# Shaping a nanobody against an SH3 domain-containing protein

The target is an SH3 domain-containing protein from Sphingomonadaceae.

Target sequence: MRAGPASEMRALWEYRRMGLPLRVLAVRDDWRRVEDPDGVVGWMHKRLLTGRRTAIVIGTGAQALRSAPAADAPVAWRAEPGVVGRLSDCANGWCMLDVEGRSGWISVDSIWGD

Starting nanobody, numbered sequentially rather than by an antibody scheme: QVQLVESGGGVVQPGRSLRLSCAASGFIGRVITMGWYRQAPGKQRELVASIIAGGARINYADSVKGRFTISRDNSKNTMYLQMNSLKPEDTAVYYCATRIKRRGLLEEYWGQGTQVTVSS

This is the structural model for those sequences.
Amino acid sequence: MRAGPASEMRALWEYRRMGLPLRVLAVRDDWRRVEDPDGVVGWMHKRLLTGRRTAIVIGTGAQALRSAPAADAPVAWRAEPGVVGRLSDCANGWCMLDVEGRSGWISVDSIWGD
Amino acid sequence: QVQLVESGGGVVQPGRSLRLSCAASGFIGRVITMGWYRQAPGKQRELVASIIAGGARINYADSVKGRFTISRDNSKNTMYLQMNSLKPEDTAVYYCATRIKRRGLLEEYWGQGTQVTVSS
Repeated sequence: MRAGPASEMRALWEYRRMGLPLRVLAVRDDWRRVEDPDGVVGWMHKRLLTGRRTAIVIGTGAQALRSAPAADAPVAWRAEPGVVGRLSDCANGWCMLDVEGRSGWISVDSIWGD
Repeated sequence: QVQLVESGGGVVQPGRSLRLSCAASGFIGRVITMGWYRQAPGKQRELVASIIAGGARINYADSVKGRFTISRDNSKNTMYLQMNSLKPEDTAVYYCATRIKRRGLLEEYWGQGTQVTVSS
């Protein structure tokens, strides 16, 4: 485990240009401590990150996106695992996920990156 | 309750192949990743290969690209690592691991490891 952000971020930068969502765990000056879906943690310069909050759909088979943040709300559409979308409005176990303009409420258990 | 059991390790000559298996049982919740990690003596554990989001994306360490192939057999709930063109630097204990999401919580499970030794 590397302690210094510059050395660790250099290595992570070279390995991690895959477009996957990253969770920001900490902020230090221009550096962010981030976690990828595999649980690999390191420091990344903020220039390598978008300001956009994103998540990836997980699970087996297509996951429901609903018209309201409730388990009994109608399913508006379904997204396959691996689809990446923009997150907004997370509360009470549900997040609004937007995929190329198509939106819906998804359970937090169906995404990583929330 | 989730259990992972690795098998298929051994001692082989450079240039040979091995196939590792990871049998999984007791899965509850949504699988984020399933993957192989390795740890050589005196070194940090490193990711070797992973299957992300049910197979939508596959990740390999640069040191194994083109030589190793990760795959999954859903009918047997088993993950494999085909290791071709083995080198002495591939010598390590290999672990399978899974990260799942259940009730909003991240859970991480590890196998006990299987030794791979590449030497003449």

Every structure and outcome here comes from prediction, not from measurement.

## CDR1 and CDR2

The binder's R30 rests against target I58, G59 and D109 and hydrogen-bonds to Q63. If we make R30N, do we lose predicted affinity?

No, we gain it, and this mutant becomes the parent, the design that further changes build on. N30 keeps the packing but hydrogen-bonds to the target's D109 backbone instead. Binder V31 gains a backbone bond to target G59, and binder I52 meets target P37 and D38. The shorter side chain may let the loop settle closer.

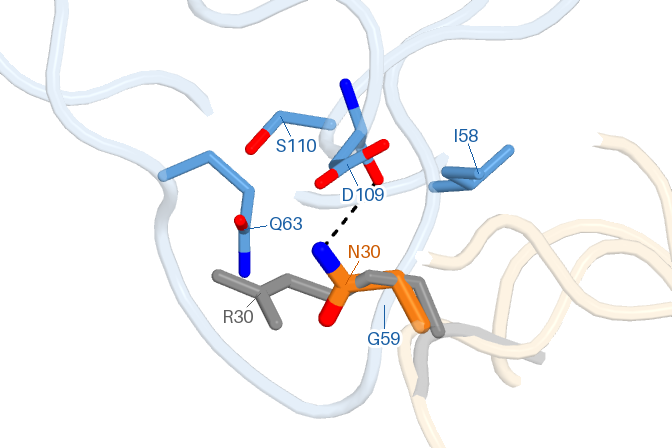
R30N, with the old side chain gray, the new one orange, and target I58, G59, Q63 and D109 blue. Each close-up shows one of several predicted models, with close polar atoms joined by dashes; only those that persist from model to model count as bonds in the text.

Binder I32 lies against target P37, I58 and W112. In your opinion, does I32W push affinity up or down?

Far down, the prediction says, and the parent stays. The mutant cannot be placed reliably on the target. Tryptophan is probably too bulky for this nonpolar patch.

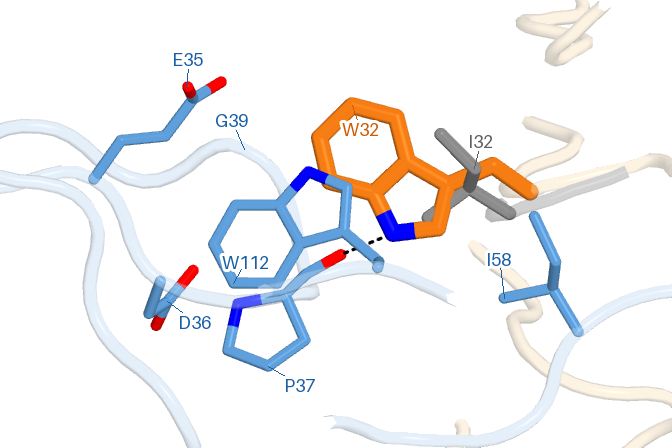
I32W beside target P37, I58 and W112.

In CDR2, N59 hydrogen-bonds to target D38. What does N59Y do to the interaction?

Nothing notable; the modelled interaction holds, and the change is not kept. Y59 gives up the bond and leans on target R17, while binder L47 gains contact with target V40. The new packing may offset the lost bond.

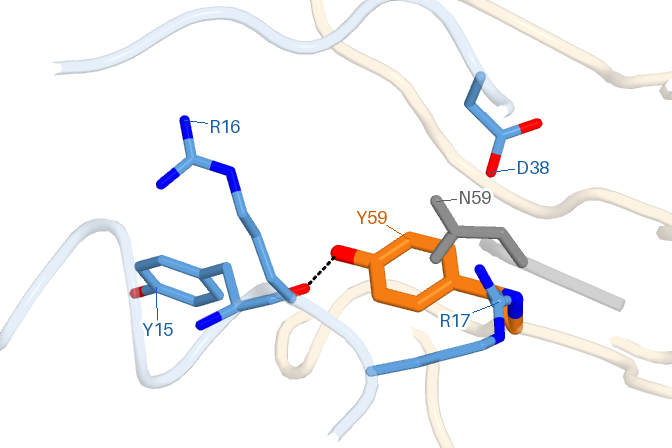
N59Y with target Y15, R17 and D38.

The binder's A53 touches target I56. Should we expect A53S to boost binding?

No, expect a decline, so alanine stays. S53 only grazes target I58, G59, P81 and G82. Binder N30 also loses its packing against target D109, as does binder I52 against target P37. A hydroxyl plausibly suits the greasy I56 surface less well than a plain methyl group.

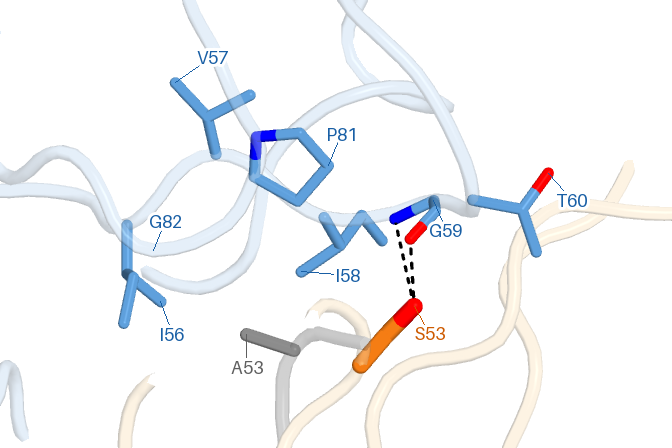
A53S near target I56, I58, G59, P81 and G82.

Binder V31 pairs backbone to backbone with target G59, binder A56 touches target G82, and binder R57 hydrogen-bonds to the target's M18 backbone. If we make V31E, A56N and R57Q, do we lose affinity?

Yes, predicted affinity falls sharply, and the set is dropped. E31 keeps the backbone bond, N56 adds a bond to the target's P81 backbone, and Q57 trades its bond for contact with target L20. These contacts do not explain so large a loss, and no single change can be blamed.

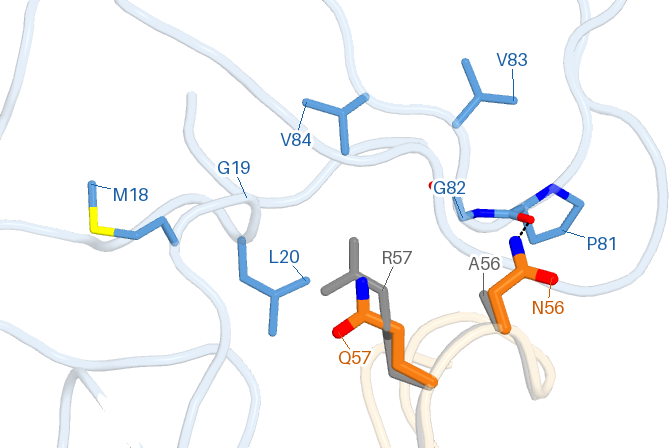
R57Q and A56N with target M18, L20, P81 and G82.

## CDR3 and the acidic residues opposite

Binder I32 sits on target P37, I58 and W112. In CDR3, R99 forms a salt bridge with target E35, bonds to the P37 backbone, touches D38 and lies near R23, while binder R102 only brushes target D109. Do you think I32L, R99H and R102H push affinity up or down?

Down, by a wide computed margin, so the parent stands. L32 and H102 keep their predecessors' contacts, but H99 loses both salt bridge and hydrogen bond. Histidine, shorter and mostly neutral, is a likely culprit at 99, though this mutant does not isolate it.

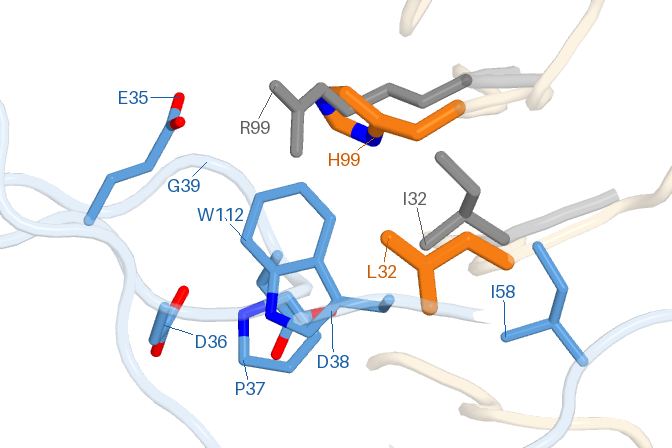
R99H and I32L with target E35, P37, D38, I58 and W112.

The binder's K101 lies along target I58 and D109, hydrogen-bonds to the V108 and I111 backbones, and forms a salt bridge with D114. Can you say what K101G does to the interaction?

It greatly loosens the predicted interaction, and lysine is retained. No dependable binding geometry emerges. Glycine removes both the hydrocarbon stem and the charged tip, which probably anchor CDR3, and may also make the loop floppier.

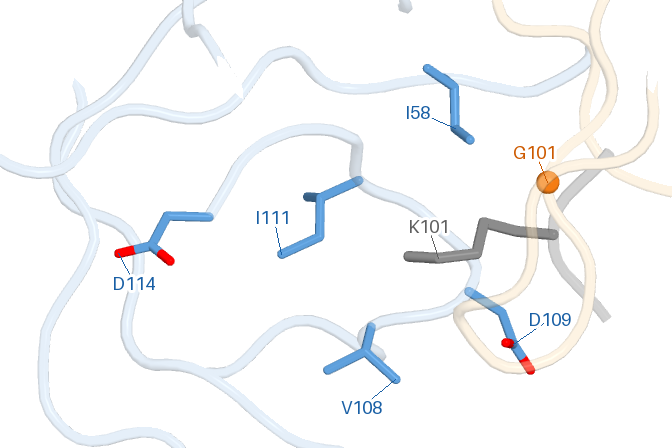
K101G among target I58, V108, D109, I111 and D114.

## CDR2 near the target's L20 and D38

Binder R57 donates a hydrogen bond to the backbone of target M18. Should we expect R57Y to boost binding?

Yes, a boost is predicted, and this mutant becomes the parent. Y57 lies against target L20 and I56, although binder I52 loses contact with target D38. Covering these nonpolar side chains with a ring seems worth more than the arginine's bond.

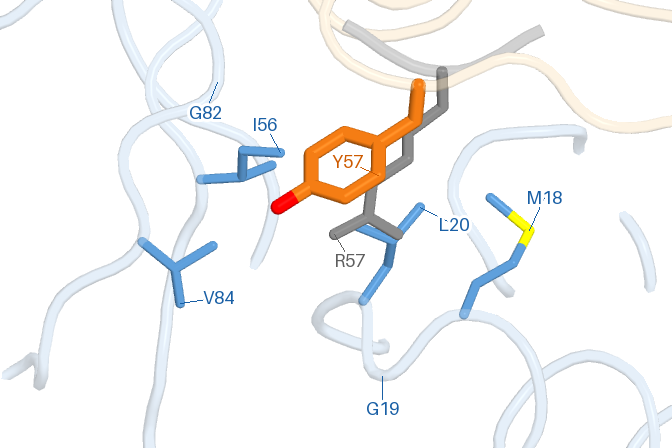
R57Y beside target M18, L20 and I56.

The binder's S50 hydrogen-bonds to target D38. If we make S50M, do we lose affinity?

Yes, computed affinity falls, and serine stays. M50 presses on target Y15 and D38 but loses the bond. Nearby, binder Y37 shifts its bond from the D38 backbone to the side chain, and binder I32 and T33 lose contact with target I58 and D38, respectively. The larger residue probably crowds the aspartate's niche.

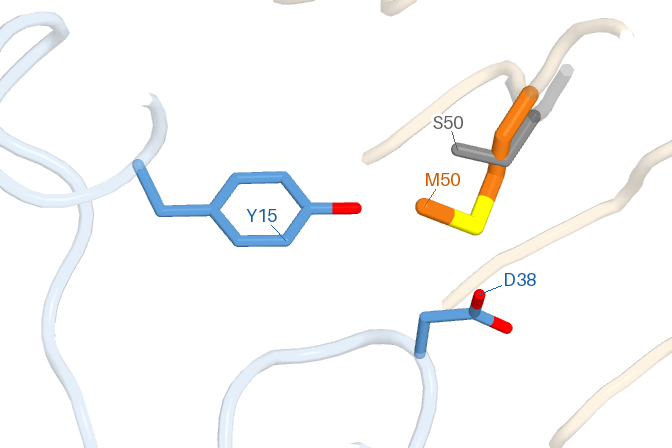
S50M with target Y15 and D38.

## Across the three loops

Binder I32 contacts target P37, I58 and W112, binder I52 contacts target L20 and P37, and the backbone of binder G104 bonds to target D109. Which way would you say I32V, I52T and G104R push affinity?

Steeply down in the prediction, and none is kept. The complex has no trustworthy arrangement from which to read contacts. Trimming both isoleucines may weaken nonpolar packing, and replacing glycine may strain CDR3, but the effects cannot be separated.

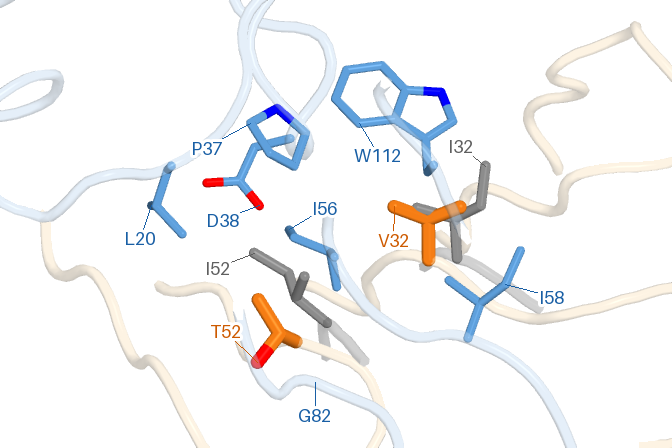
I32V and I52T near target L20, P37, I58 and W112.

Binder N30 touches target I58 and G59 and bonds to the D109 backbone. That aspartate also accepts a bond from the backbone of binder R103 and is lightly brushed by binder L105. What do N30D, R103D and L105W do to the interaction?

They loosen the modelled interaction severely and are discarded. D30 still packs but loses its hydrogen bond, D103 keeps its backbone bond while bringing negative charge close to target D109, and W105 finds no lasting contact. Repulsion from D109 is a reasonable guess, though no change is tested alone.

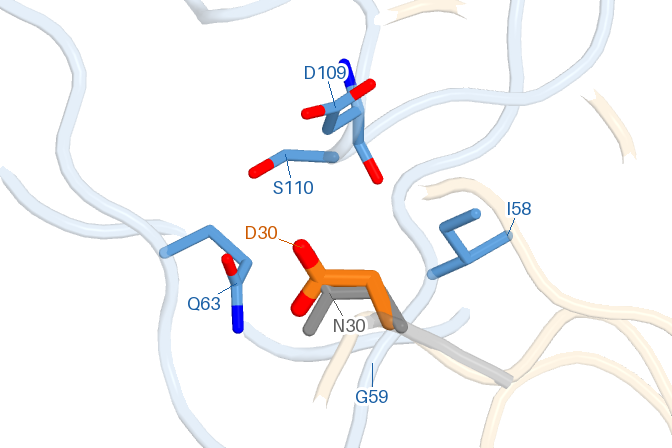
N30D beside target I58, G59, Q63 and D109.

The parent's R103 bonds to target D109 through its backbone. Should we expect R103K to boost binding?

No, expect essentially no difference, so the parent remains. K103 makes the same bond. Lysine presumably serves because the contact uses the main chain and the positive charge is preserved.

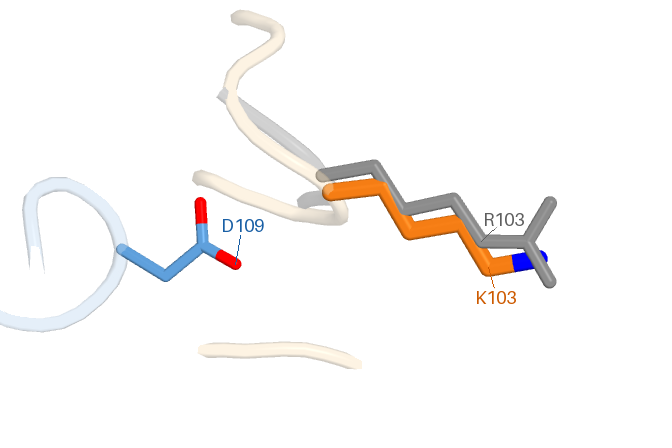
R103K with target D109.

The backbones of binder V31 and R103 bond to target G59 and D109, respectively, and binder I52 rests on target L20 and P37. If we make V31I, I52R and R103Y, do we lose affinity?

Yes, predicted affinity drops a long way, and the mutant is set aside. Its position on the target is too uncertain to show contacts. A long, charged residue at the nonpolar site of I52 could be responsible, but the other changes may contribute.

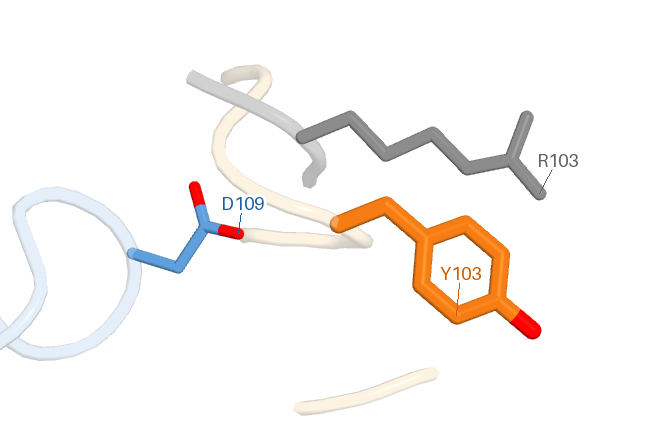
R103Y laid onto the parent's pose, beside target D109.

Binder Y57 covers target L20 and I56. What is your view: does Y57A push affinity up or down?

Down, as computed, so tyrosine stays. A57 still touches target L20 but no longer reaches I56. This supports the idea that the ring helps by spanning both side chains.

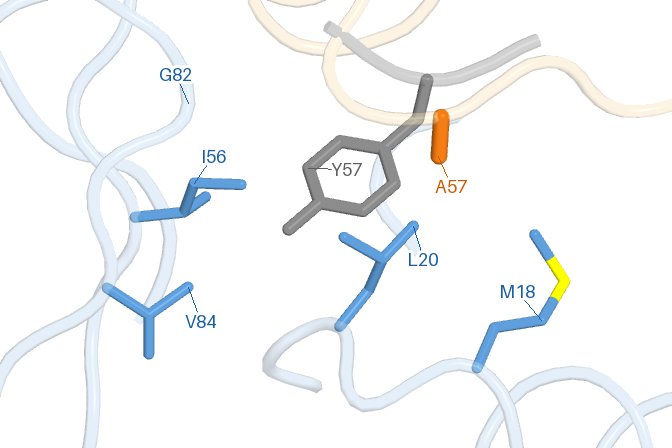
Y57A near target M18, L20 and I56.

Binder V31 shares a backbone bond with target G59, binder S50 bonds to target D38, and binder Y57 spans target L20 and I56. What do V31I, S50T and Y57R do to the interaction?

They loosen it greatly in the model, and the parent is unchanged. I31 and T50 keep their bonds, with T50 also pressing on target D38, while R57 reaches L20 but not I56. Binder T33 and Y37 lose their holds on target D38. Removing the ring probably costs something, and threonine's extra methyl may add crowding, but each change's share is unknown.

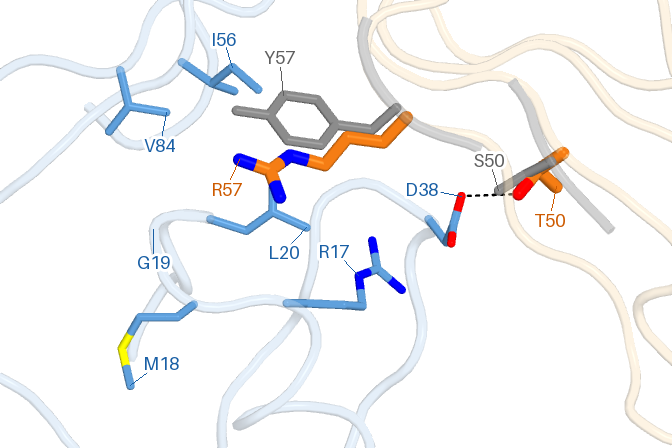
Y57R and S50T with target M18, L20, D38 and I56.

## The surface around the target's E35 and D38

In CDR3, L105 skims target D109, L106 touches target W112, and E108 sits near target E35. Should we expect L105E, L106I and E108R to boost binding?

Yes, the prediction is a boost, and all three pass into the new parent. E105 has no stable contact, I106 touches target R23 as well as W112, and R108 bonds to the target's D38 backbone. Binder N30 gains a bond to target Q63, and binder K101 gains packing against target V108. Relief of repulsion near E35 is a plausible reason, but the credit belongs to the set.

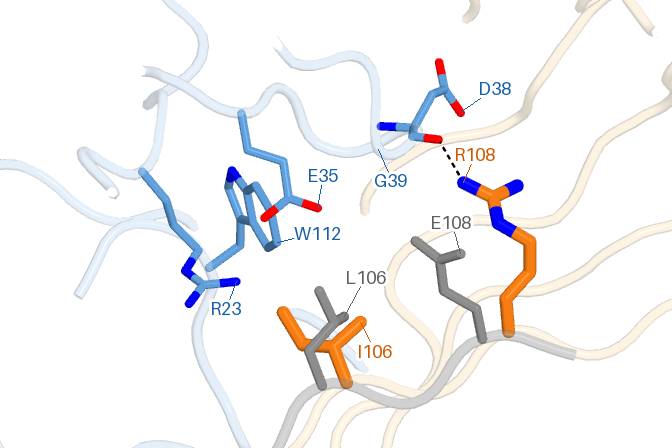
L106I and E108R with target R23, E35, D38 and W112.

Binder S50 and R108 bond to the side chain and backbone of target D38, respectively, while binder G54 scarcely meets target G59 and P81. If we make S50T, G54T and R108S, do we lose affinity?

Yes, modelled affinity falls, and the parent is kept. T50 retains its bond and presses on target D38, and T54 adds a bond to the target's G59 backbone. However, S108 makes no lasting contact, and binder I106 loses target R23. Those losses, or crowding by T50, may outweigh the added bond.

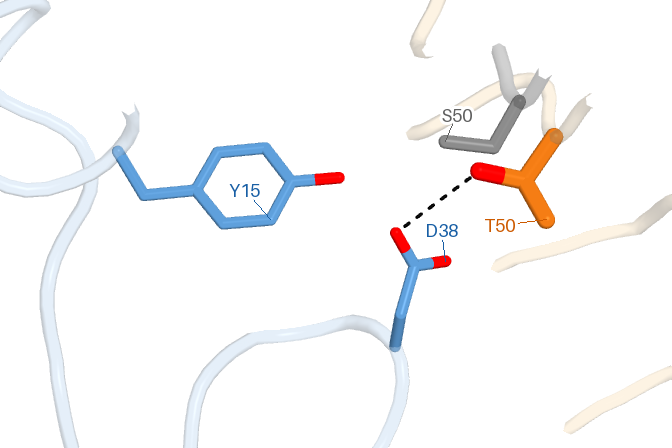
S50T beside target Y15 and D38.

## The whole interface

The best design carries R30N, R57Y, L105E, L106I and E108R. It is predicted to bind far better than the starting nanobody, and its interface is modelled with confidence.

Final sequence: QVQLVESGGGVVQPGRSLRLSCAASGFIGNVITMGWYRQAPGKQRELVASIIAGGAYINYADSVKGRFTISRDNSKNTMYLQMNSLKPEDTAVYYCATRIKRRGEIERYWGQGTQVTVSS

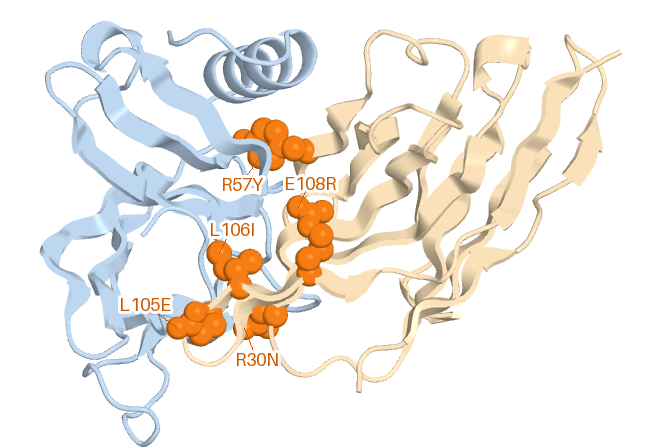
The final complex, with the target pale blue, the binder pale orange, and side chains that differ from the start as orange spheres.

The predictions favor a binder that meets this target's acidic residues with long, positive side chains. K101, which reaches target D114 and nearby backbone, has the most direct support. R99 beside target E35 and R108 at the target's D38 backbone also look valuable, though both are changed only in groups. Binder position 103 accepts arginine or lysine.

The nonpolar patches favor a close match in size: isoleucine at binder 32 against target P37 and W112, alanine at 53 against target I56, tyrosine at 57 across target L20 and I56, and probably isoleucine at 52. Compact hydrogen-bonding residues suit two other binder sites, with asparagine at 30 by target Q63 and D109, and serine at 50 by target D38. Binder position 59 tolerates asparagine or tyrosine.

The predictions argue against great bulk at binder 32 or 50, a hydroxyl at 53, and stripping the side chain from 57 or 101. Less certainly, they also disfavor polar or charged residues at 52 and acidic side chains close to target D109 or E35.